The target is a reverse transcriptase from a bilaterian animal, possibly just one domain of it. The binder is a nanobody of 123 residues.

Target sequence: MHSAAWQHRHNGIQDRFVKALPARLGTVHVNRRVPHSTSNLRPDIVVVNEDESRVIIVDVTVPFENEPQALLQARETKKAKYAGIAEELRTQGYEATVDALIVGALGSWDQNNEPVLRLCGISQRYAKLMRLLMCSDTIRWSRDIYVEHLTGTRQYAVGA

Starting nanobody: QVQLVESGGALVQPGGSLRLSCAASGFTLPILVMRWYRQAPGKEREWVAGIVSVNGSTSYEDSVKGRFTISRDDARNTVYLQMNSLKPEDTAVYYCAAVVPRSPGSPRLYNYWGQGTQVTVSS

Structure prediction before any mutation:
């Protein structure tokens, strides 16, 4: 089964990101419905700050870098998925932002993550280490997933 | 001096009604949204209702829909919360909040808070 390793890869990035969020950013909701919304969608991360009337929605994704625009397309897909929720919140007077945190499966860091880190108030010093660990961990998990797949039919028949 | 002053909190029996008022004064930037929040003993402050200044659009937390109505009086720069069919779980300090831009034309927002008014629902 490949889903456990894939989930560990995703969750590892998510956990590092959540740990980096400053407490004053707001109340963090992980894999839950968005407060104040009628939608049943559950983004990876939602941060609500009632004092600043602000909601931040961030999904984590690990796309394969198999075409020139892969990271951009992955980001736009996540933004589109939650765009309706963002508009619902704006009609209620919230400053709503939807974005993604993207690390390519081959270890590339999406530079469009940088506005997300700034929005969330993550210090440059902490972010430097976080980027390195996220990319390194992603490369390792991706290699493990790929090697298991390549040794696959025989290995899966034995492991079954 | 920016001020939000809540009033109208009282002790009421279950099933009763109250109307809360929030008078806003001293704001130099436009108030975009007025909201009511409440905080019960030992609990976190929670959003209850909101009204958008430009179009009067209202929104409500699920547990109060159909029982509470937010409204405004532009002439008095005052927002109301009409609370009907009150239940013991509605017991809380009710706070008014005003959402304003951080600066003229800014997309960044800031909440000002009132001091709160006590609502107690007990038999």
């Amino acid at each position: 089964m490949h889903s456990a390793a894939w989930q560990h890869r995703h969750n590892g990035i998510q956990d590092r990101f959540v740990k980096a969020l400053p407490a004053r950013l707001g109340t963090v909701h992980v894999n839950r419905r968005v407060p104040h919304s009628t939608s049943n969608l559950r983004p990876d991360i939602v941060v609500v700050n009632e004092d600043e009337s602000r909601v931040i929605i961030v999904d984590v994704t690990v796309p394969f870098e198999n075409e020139p625009q892969a990271l951009l397309q992955a980001r736009e897909t996540k933004k589109a998925k939650y765009a309706g929720i963002a508009e619902e919140l704006r009609t209620q007077g919230y400053e709503a932002t939807v974005d993604a945190l993207i690390v390519g499966a081959l270890g590339s860091w999406d530079q469009n993550n940088e506005p997300v880190l700034r929005l969330c108030g993550i210090s440059q010093r902490y972010a430097k280490l976080m980027r390195l660990l996220m990319c390194s961990d992603t490369i390792r998990w991706s290699r493990d997933i790929y090697v298991e797949h390549l040794t696959g039919t025989r290995q899966y028949a034995v492991g079954a | 001096q920016v001020q939000l002053v809540e009033s109208g909190g009282a002790l009421v029996q279950p099933g009763g009604s109250l109307r809360l008022s929030c008078a806003a004064s001293g704001f130099t930037l436009p108030i975009l949204v007025m909201r009511w929040y409440r905080q019960a003993p030992g609990k976190e402050r929670e959003w209850v209702a909101g009204i958008v200044s430009v179009n009067g659009s209202t929104s409500y937390e699920d547990s109060v829909k159909g029982r509470f109505t937010i409204s405004r009086d532009d002439a008095r720069n005052t927002v109301y919360l009409q609370m009907n069919s009150l239940k013991p779980e509605d017991t809380a300090v009710y706070y008014c909040a005003a959402v304003v831009p951080r600066s003229p034309g800014s997309p960044r927002l800031y909440n000002y808070w009132g001091q709160g008014t006590q609502v107690t629902v007990s038999s």

The target site comprises His36 in a loop and two short stretches. One runs from helical Glu50, Asp51 and Glu52 to Ser53 in a strand. The other runs from helical Thr91 and Gln92 through a Gly93–Tyr94 loop to Glu95 in a strand. Numbering is sequential along each chain and follows no antibody scheme.

At the start, the binder's Arg35 in CDR1 reaches both stretches, and Ser59 in CDR2 lies against target Gln92. In CDR3, Val99 and Leu109 rest on target Ser53, Asn111 engages target Glu50 and Asp51, and Arg108 forms a salt bridge with target Glu95. Framework residues Tyr37, Trp47 and Trp113 meet target Glu50, His36 and Asp51, respectively.

All structures and outcomes here are computed, and none has been confirmed by experiment. Each mutant is compared with the parent, the best design so far.

## Mutant 1

What happens with V52S in CDR2 and N111Y in CDR3?

Result: Predicted binding is reduced, and the parent stays. Val52 only grazes target Thr91, whereas Asn111 hydrogen-bonds to the backbones of target Glu50 and Asp51. A bulky ring may fit poorly there, but the mutant has no reliable pose, and the two changes cannot be separated.

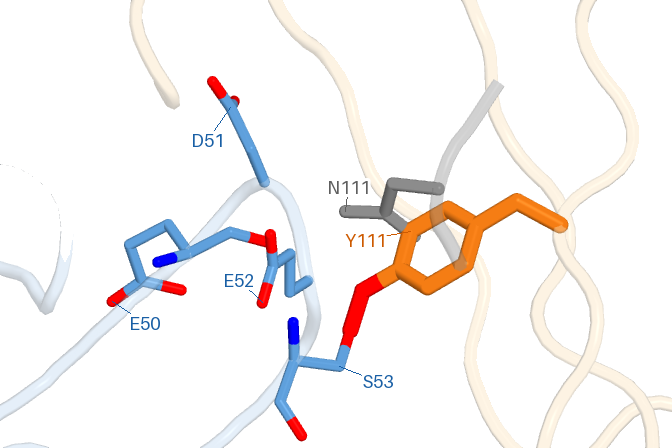
N111Y is shown with the old side chain in gray, the new one in orange, and target Glu50 through Ser53 in blue. Throughout, dashed lines are the polar contacts of just the one model drawn; only those that persist from model to model count as bonds in the text.

## Mutant 2

How does R35N in CDR1 fare alongside V99F and L109W in CDR3?

Result: The trio is predicted to weaken binding and is dropped. Arg35 hydrogen-bonds to target Ser53 and the backbones of Gln92 and Gly93, a span probably too long for asparagine. Two new aromatic rings might also crowd target Ser53, though the mutant's placement is uncertain.

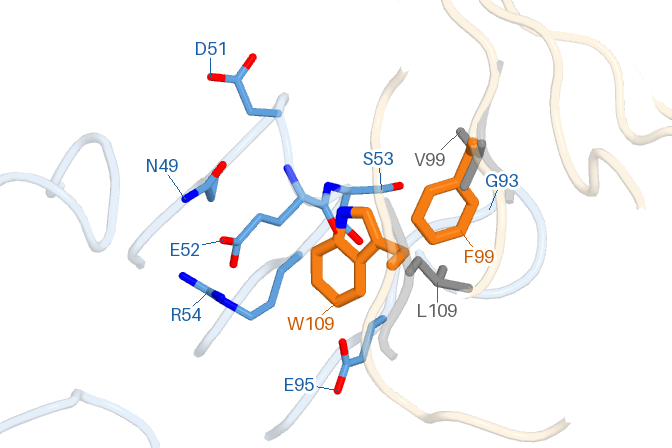
L109W and V99F are overlaid on the parent's pose near target Ser53, Gly93 and Glu95.

## Mutant 3

What if N111Y comes with V33N in CDR1 and V52N?

Result: Predicted binding is reduced, so none is kept. The parent's valines only brush target Thr91, Gln92 and Gly93. Tyr111 is shared with the first mutant, which makes it a suspect, but no dependable pose shows what it does.

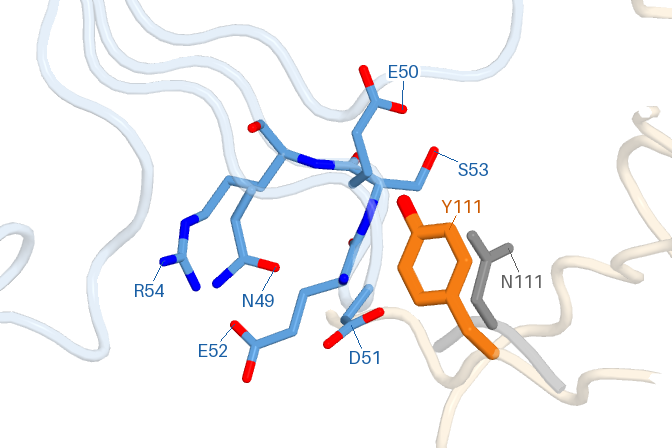
N111Y is laid onto the parent's pose beside target Glu50, Asp51 and their neighbours.

## Mutant 4

What do S57K in CDR2 and V100T in CDR3 do?

Result: Predicted binding is improved, and both enter the parent. Neither original residue has a steady target contact. Lys57 now just reaches target Thr91, while Thr100 still has no partner. Added positive charge may suit this acidic site, but the contacts explain little.

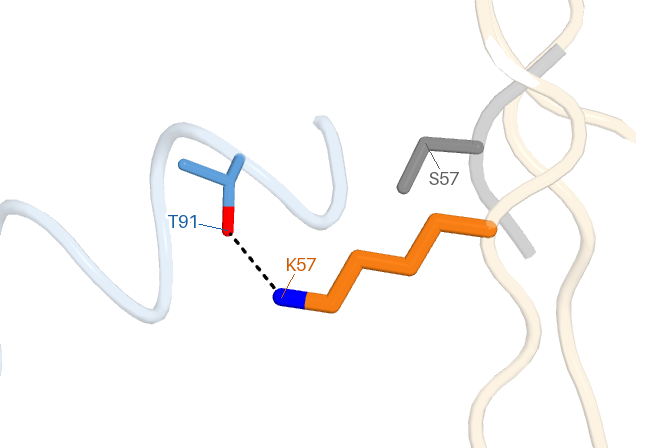
S57K appears beside target Thr91.

## Mutant 5

What comes of lengthening a CDR3 amide with N111Q?

Result: This change is predicted to strengthen binding and is carried forward. Like asparagine, Gln111 hydrogen-bonds to the backbone of target Glu50, lies against Asp51 and pairs with it backbone to backbone. Since the contacts are the same, the extra methylene may simply let the amide reach its partner more comfortably.

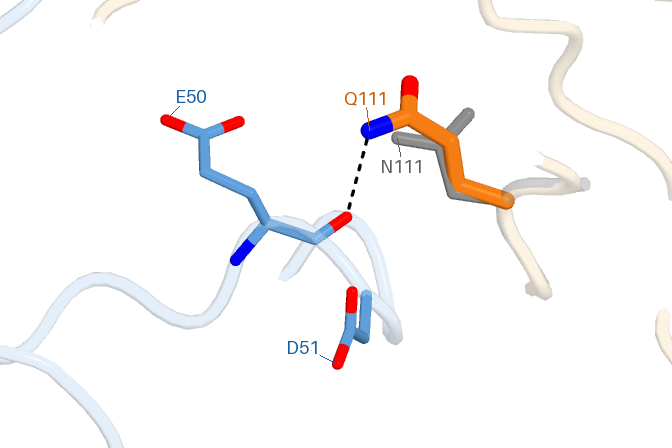
N111Q is shown with target Glu50 and Asp51.

## Mutant 6

How does the interface respond to V33L and V52D?

Result: Predicted binding is sharply reduced, and both are discarded. In this parent, Val33 skims target Gln92 and Gly93, and Val52 rests on Gln92. The mutant cannot be placed reliably. Burying a negative charge near an acidic site could be costly, though leucine may also contribute.

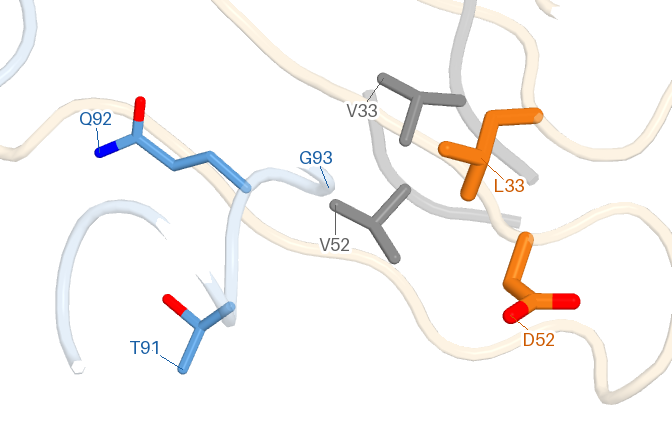
V33L and V52D appear with target Thr91, Gln92 and Gly93.

## Mutant 7

What follows from R35K together with L109F and Y110H in CDR3?

Result: The set is predicted to weaken binding greatly, so the parent stands. Arg35 links target Ser53, Gln92 and Tyr94, Leu109 touches target Ser53, and Tyr110 grazes target Asp51. Lysine keeps the charge but lacks arginine's flat array of hydrogen-bond donors. That may matter, but three changes and an uncertain pose leave the cause open.

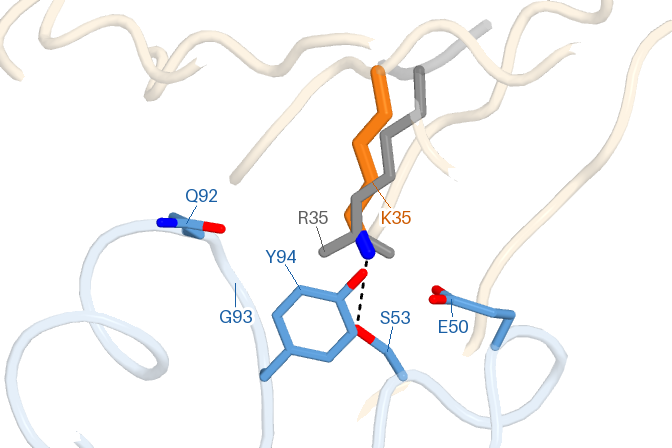
R35K is shown among target Glu50, Ser53, Gln92, Gly93 and Tyr94.

## Mutant 8

What about L109R and Q111Y, both in CDR3?

Result: Predicted binding is greatly reduced, and neither is retained. The changes replace the side chains resting on target Ser53 and Asp51, and no trustworthy pose emerges. Tyr111 again accompanies a loss, although Arg109 could share the blame.

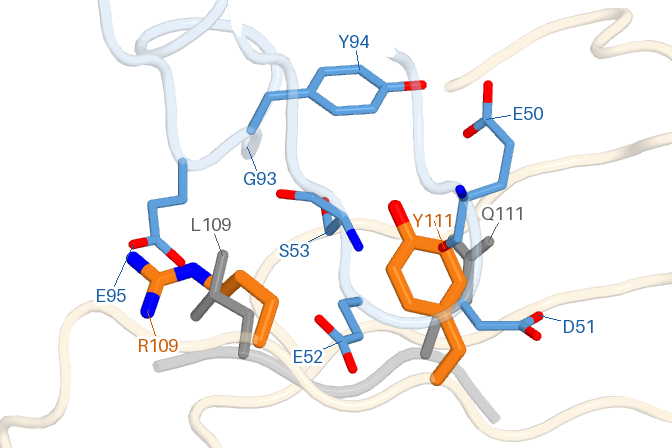
L109R and Q111Y are overlaid on the parent's pose near target Glu50, Asp51, Ser53 and Glu95.

## Mutant 9

Where do V33H and R35N, both in CDR1, take the design?

Result: They are predicted to weaken binding severely and are set aside. Val33 has only glancing contacts, while Arg35 ties the two target stretches together. Losing arginine therefore seems the likelier cause, though the mutant's pose is too uncertain to confirm it.

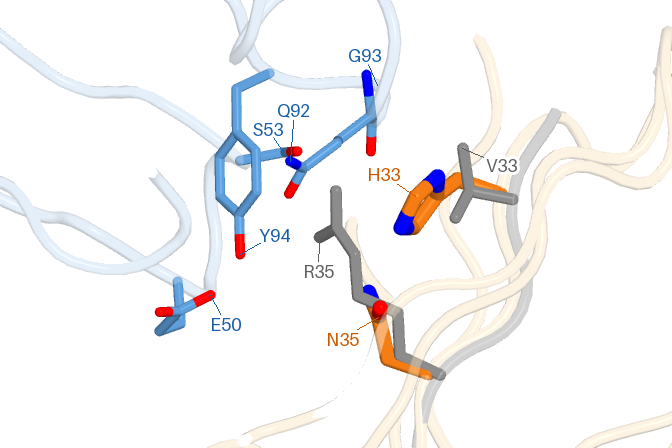
R35N and V33H are laid onto the parent's pose by target Ser53, Gln92, Gly93 and Tyr94.

## Mutant 10

And if V33H is paired with V52N?

Result: Predicted binding is essentially unchanged, and the parent stays. His33 settles against target Gln92 and Gly93 and hydrogen-bonds to the latter's backbone. Asn52 gives up valine's contact with target Gln92 and only brushes Thr91. Binder Lys57 also loses the hydrogen bond it makes to target Thr91 in this parent. Gains and losses plausibly cancel, and the tolerance of His33 here points further toward R35N in the previous mutant.

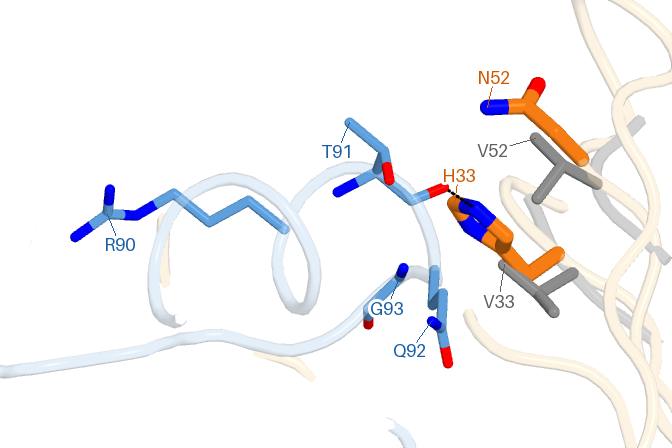
V33H and V52N appear with target Arg90 through Gly93.

## Mutant 11

What is the effect of G56S in CDR2 with P101R in CDR3?

Result: Predicted binding is improved, making this the new parent. Neither position touches the target steadily, before or after, so their contacts offer no explanation. Replacing glycine and proline may alter the loops' preferred shapes, and arginine adds positive charge near an acidic surface.

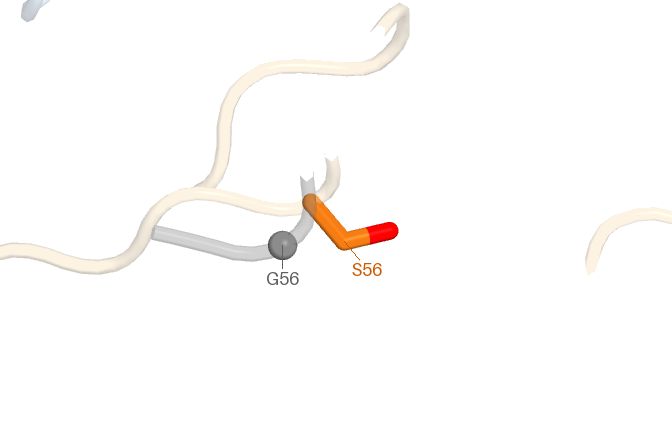
G56S is shown with no target residue close enough to draw.

## Mutant 12

What does Q111Y do alone?

Result: It is predicted to weaken binding greatly, and Gln111 stays. Tyrosine trades glutamine's contacts with target Glu50 and Asp51 for hydrogen bonds to Ser53 and the Gly93 backbone, and the pose shifts. Binder Tyr37 switches from target Glu50 to Ser53, and binder Arg35 leaves target Tyr94. Binder Val33 and Trp47 gain packing against target Gln92 and Glu50, respectively, but the new contacts apparently cannot repay the lost ones.

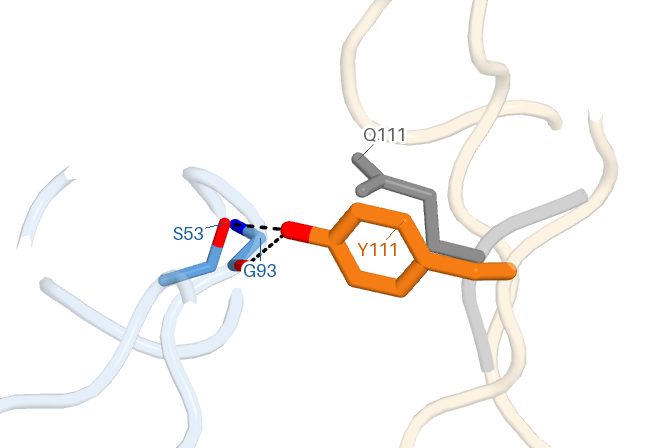
Q111Y is shown near target Ser53 and Gly93, with the old binder laid onto the new pose.

## Mutant 13

How does R102K in CDR3 compare?

Result: Predicted binding is about the same, so Arg102 remains. In this parent it forms a salt bridge with target Glu52, and lysine does likewise. Either positive side chain seems able to serve here.

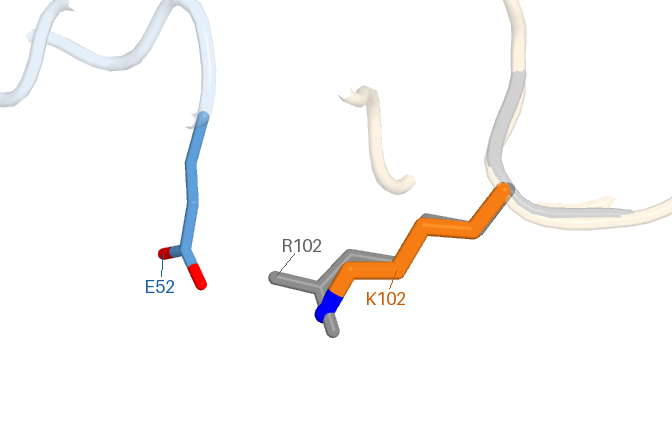
R102K appears beside target Glu52.

## Mutant 14

What happens when V33L accompanies K57S, a return to the starting serine?

Result: Predicted binding is strongly reduced, and both are dropped. Serine is probably too short to keep Lys57's hydrogen bond to target Thr91. Leu33 has also now appeared in two large losses and may fit poorly by target Gln92 and Gly93. Neither change is isolated, and the pose is unresolved.

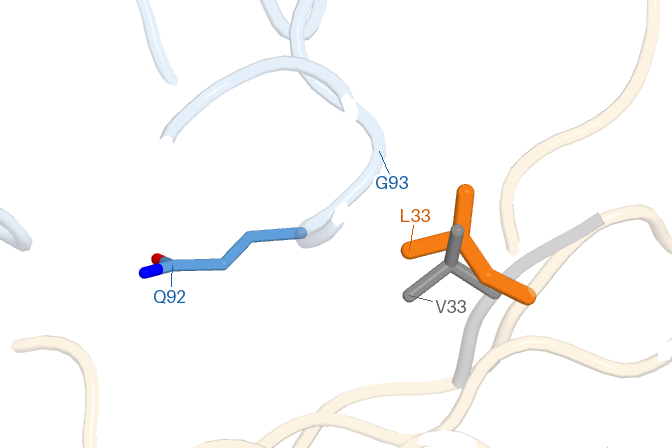
V33L is shown with target Gln92 and Gly93.

## Mutant 15

What does R35S do by itself?

Result: This change is predicted to weaken binding severely, and Arg35 is kept. The mutant has no reliable pose. Serine presumably cannot reproduce arginine's hydrogen bonds to target Ser53, Gln92 and Gly93, or its packing against Tyr94. This agrees with every earlier replacement of Arg35.

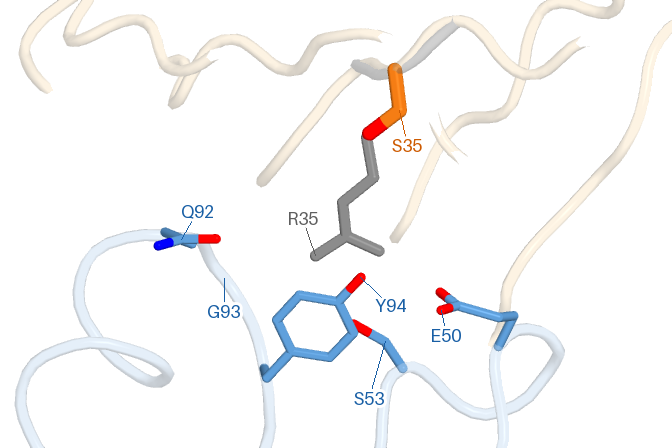
R35S is overlaid on the parent's pose among target Ser53, Gln92, Gly93 and Tyr94.

## Mutant 16

How do L32I in CDR1 and L109Q and Y110R in CDR3 fare together?

Result: They are predicted to strengthen binding, and all are adopted. Gln109 keeps leucine's packing against target Ser53 and adds hydrogen bonds to its side chain, its backbone and the Gly93 backbone. Ile32, like leucine, has no steady contact, and Arg110, like tyrosine, grazes target Asp51. Binder Arg35 and Lys57 lose their hydrogen bonds to target Gly93 and Thr91, respectively. The new polar network plausibly outweighs those losses, but no single change can be credited.

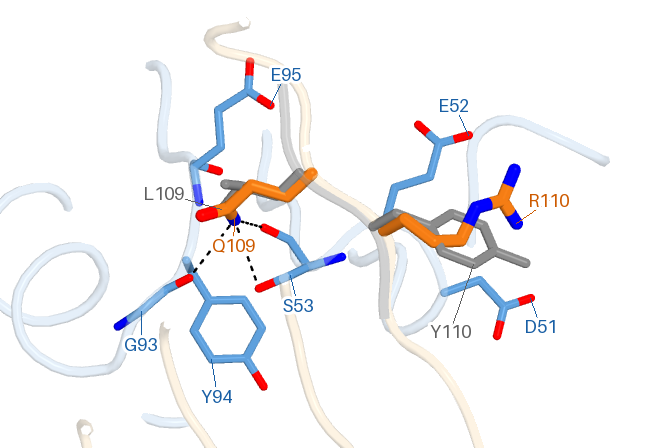
L109Q and Y110R appear with target Asp51, Ser53, Gly93 and their neighbours.

## What the target wants

The best design carries L32I, G56S, S57K, V100T, P101R, L109Q, Y110R and N111Q. Its predicted binding is greatly improved over the start, and its interface is modelled with confidence.

Final nanobody: QVQLVESGGALVQPGGSLRLSCAASGFTLPIIVMRWYRQAPGKEREWVAGIVSVNSKTSYEDSVKGRFTISRDDARNTVYLQMNSLKPEDTAVYYCAAVTRRSPGSPRQRQYWGQGTQVTVSS

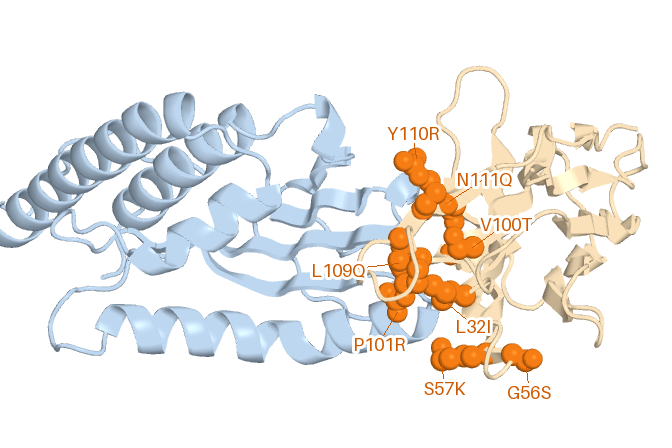
The final complex shows the target in pale blue and the binder in pale orange, with side chains that differ from the start as orange spheres.

The predictions favor long polar side chains that reach the target's backbone. The clearest cases are binder Arg35, spanning target Ser53, Gln92 and Tyr94, and binder Gln111, against target Glu50 and Asp51. Binder Gln109 fits the same pattern at target Ser53 and Gly93, though it arrives with other changes.

Around these, the modelled interface uses framework aromatics Tyr37, Trp47 and Trp113, which are never varied, and compact binder side chains: Val52 and Ser59 on target Gln92, and Val99 on target Ser53. Either arginine or lysine at binder position 102 pairs with target Glu52. Added positive charge accompanies gains at binder positions 57, 101 and 110 but a loss at 109, so placement probably matters.

The predictions argue most directly against shortening the binder's Arg35 or putting tyrosine at 111. With less certainty, because these appear only in combinations, they also disfavor leucine at 33, aspartate at 52, and aromatic rings or arginine at 109.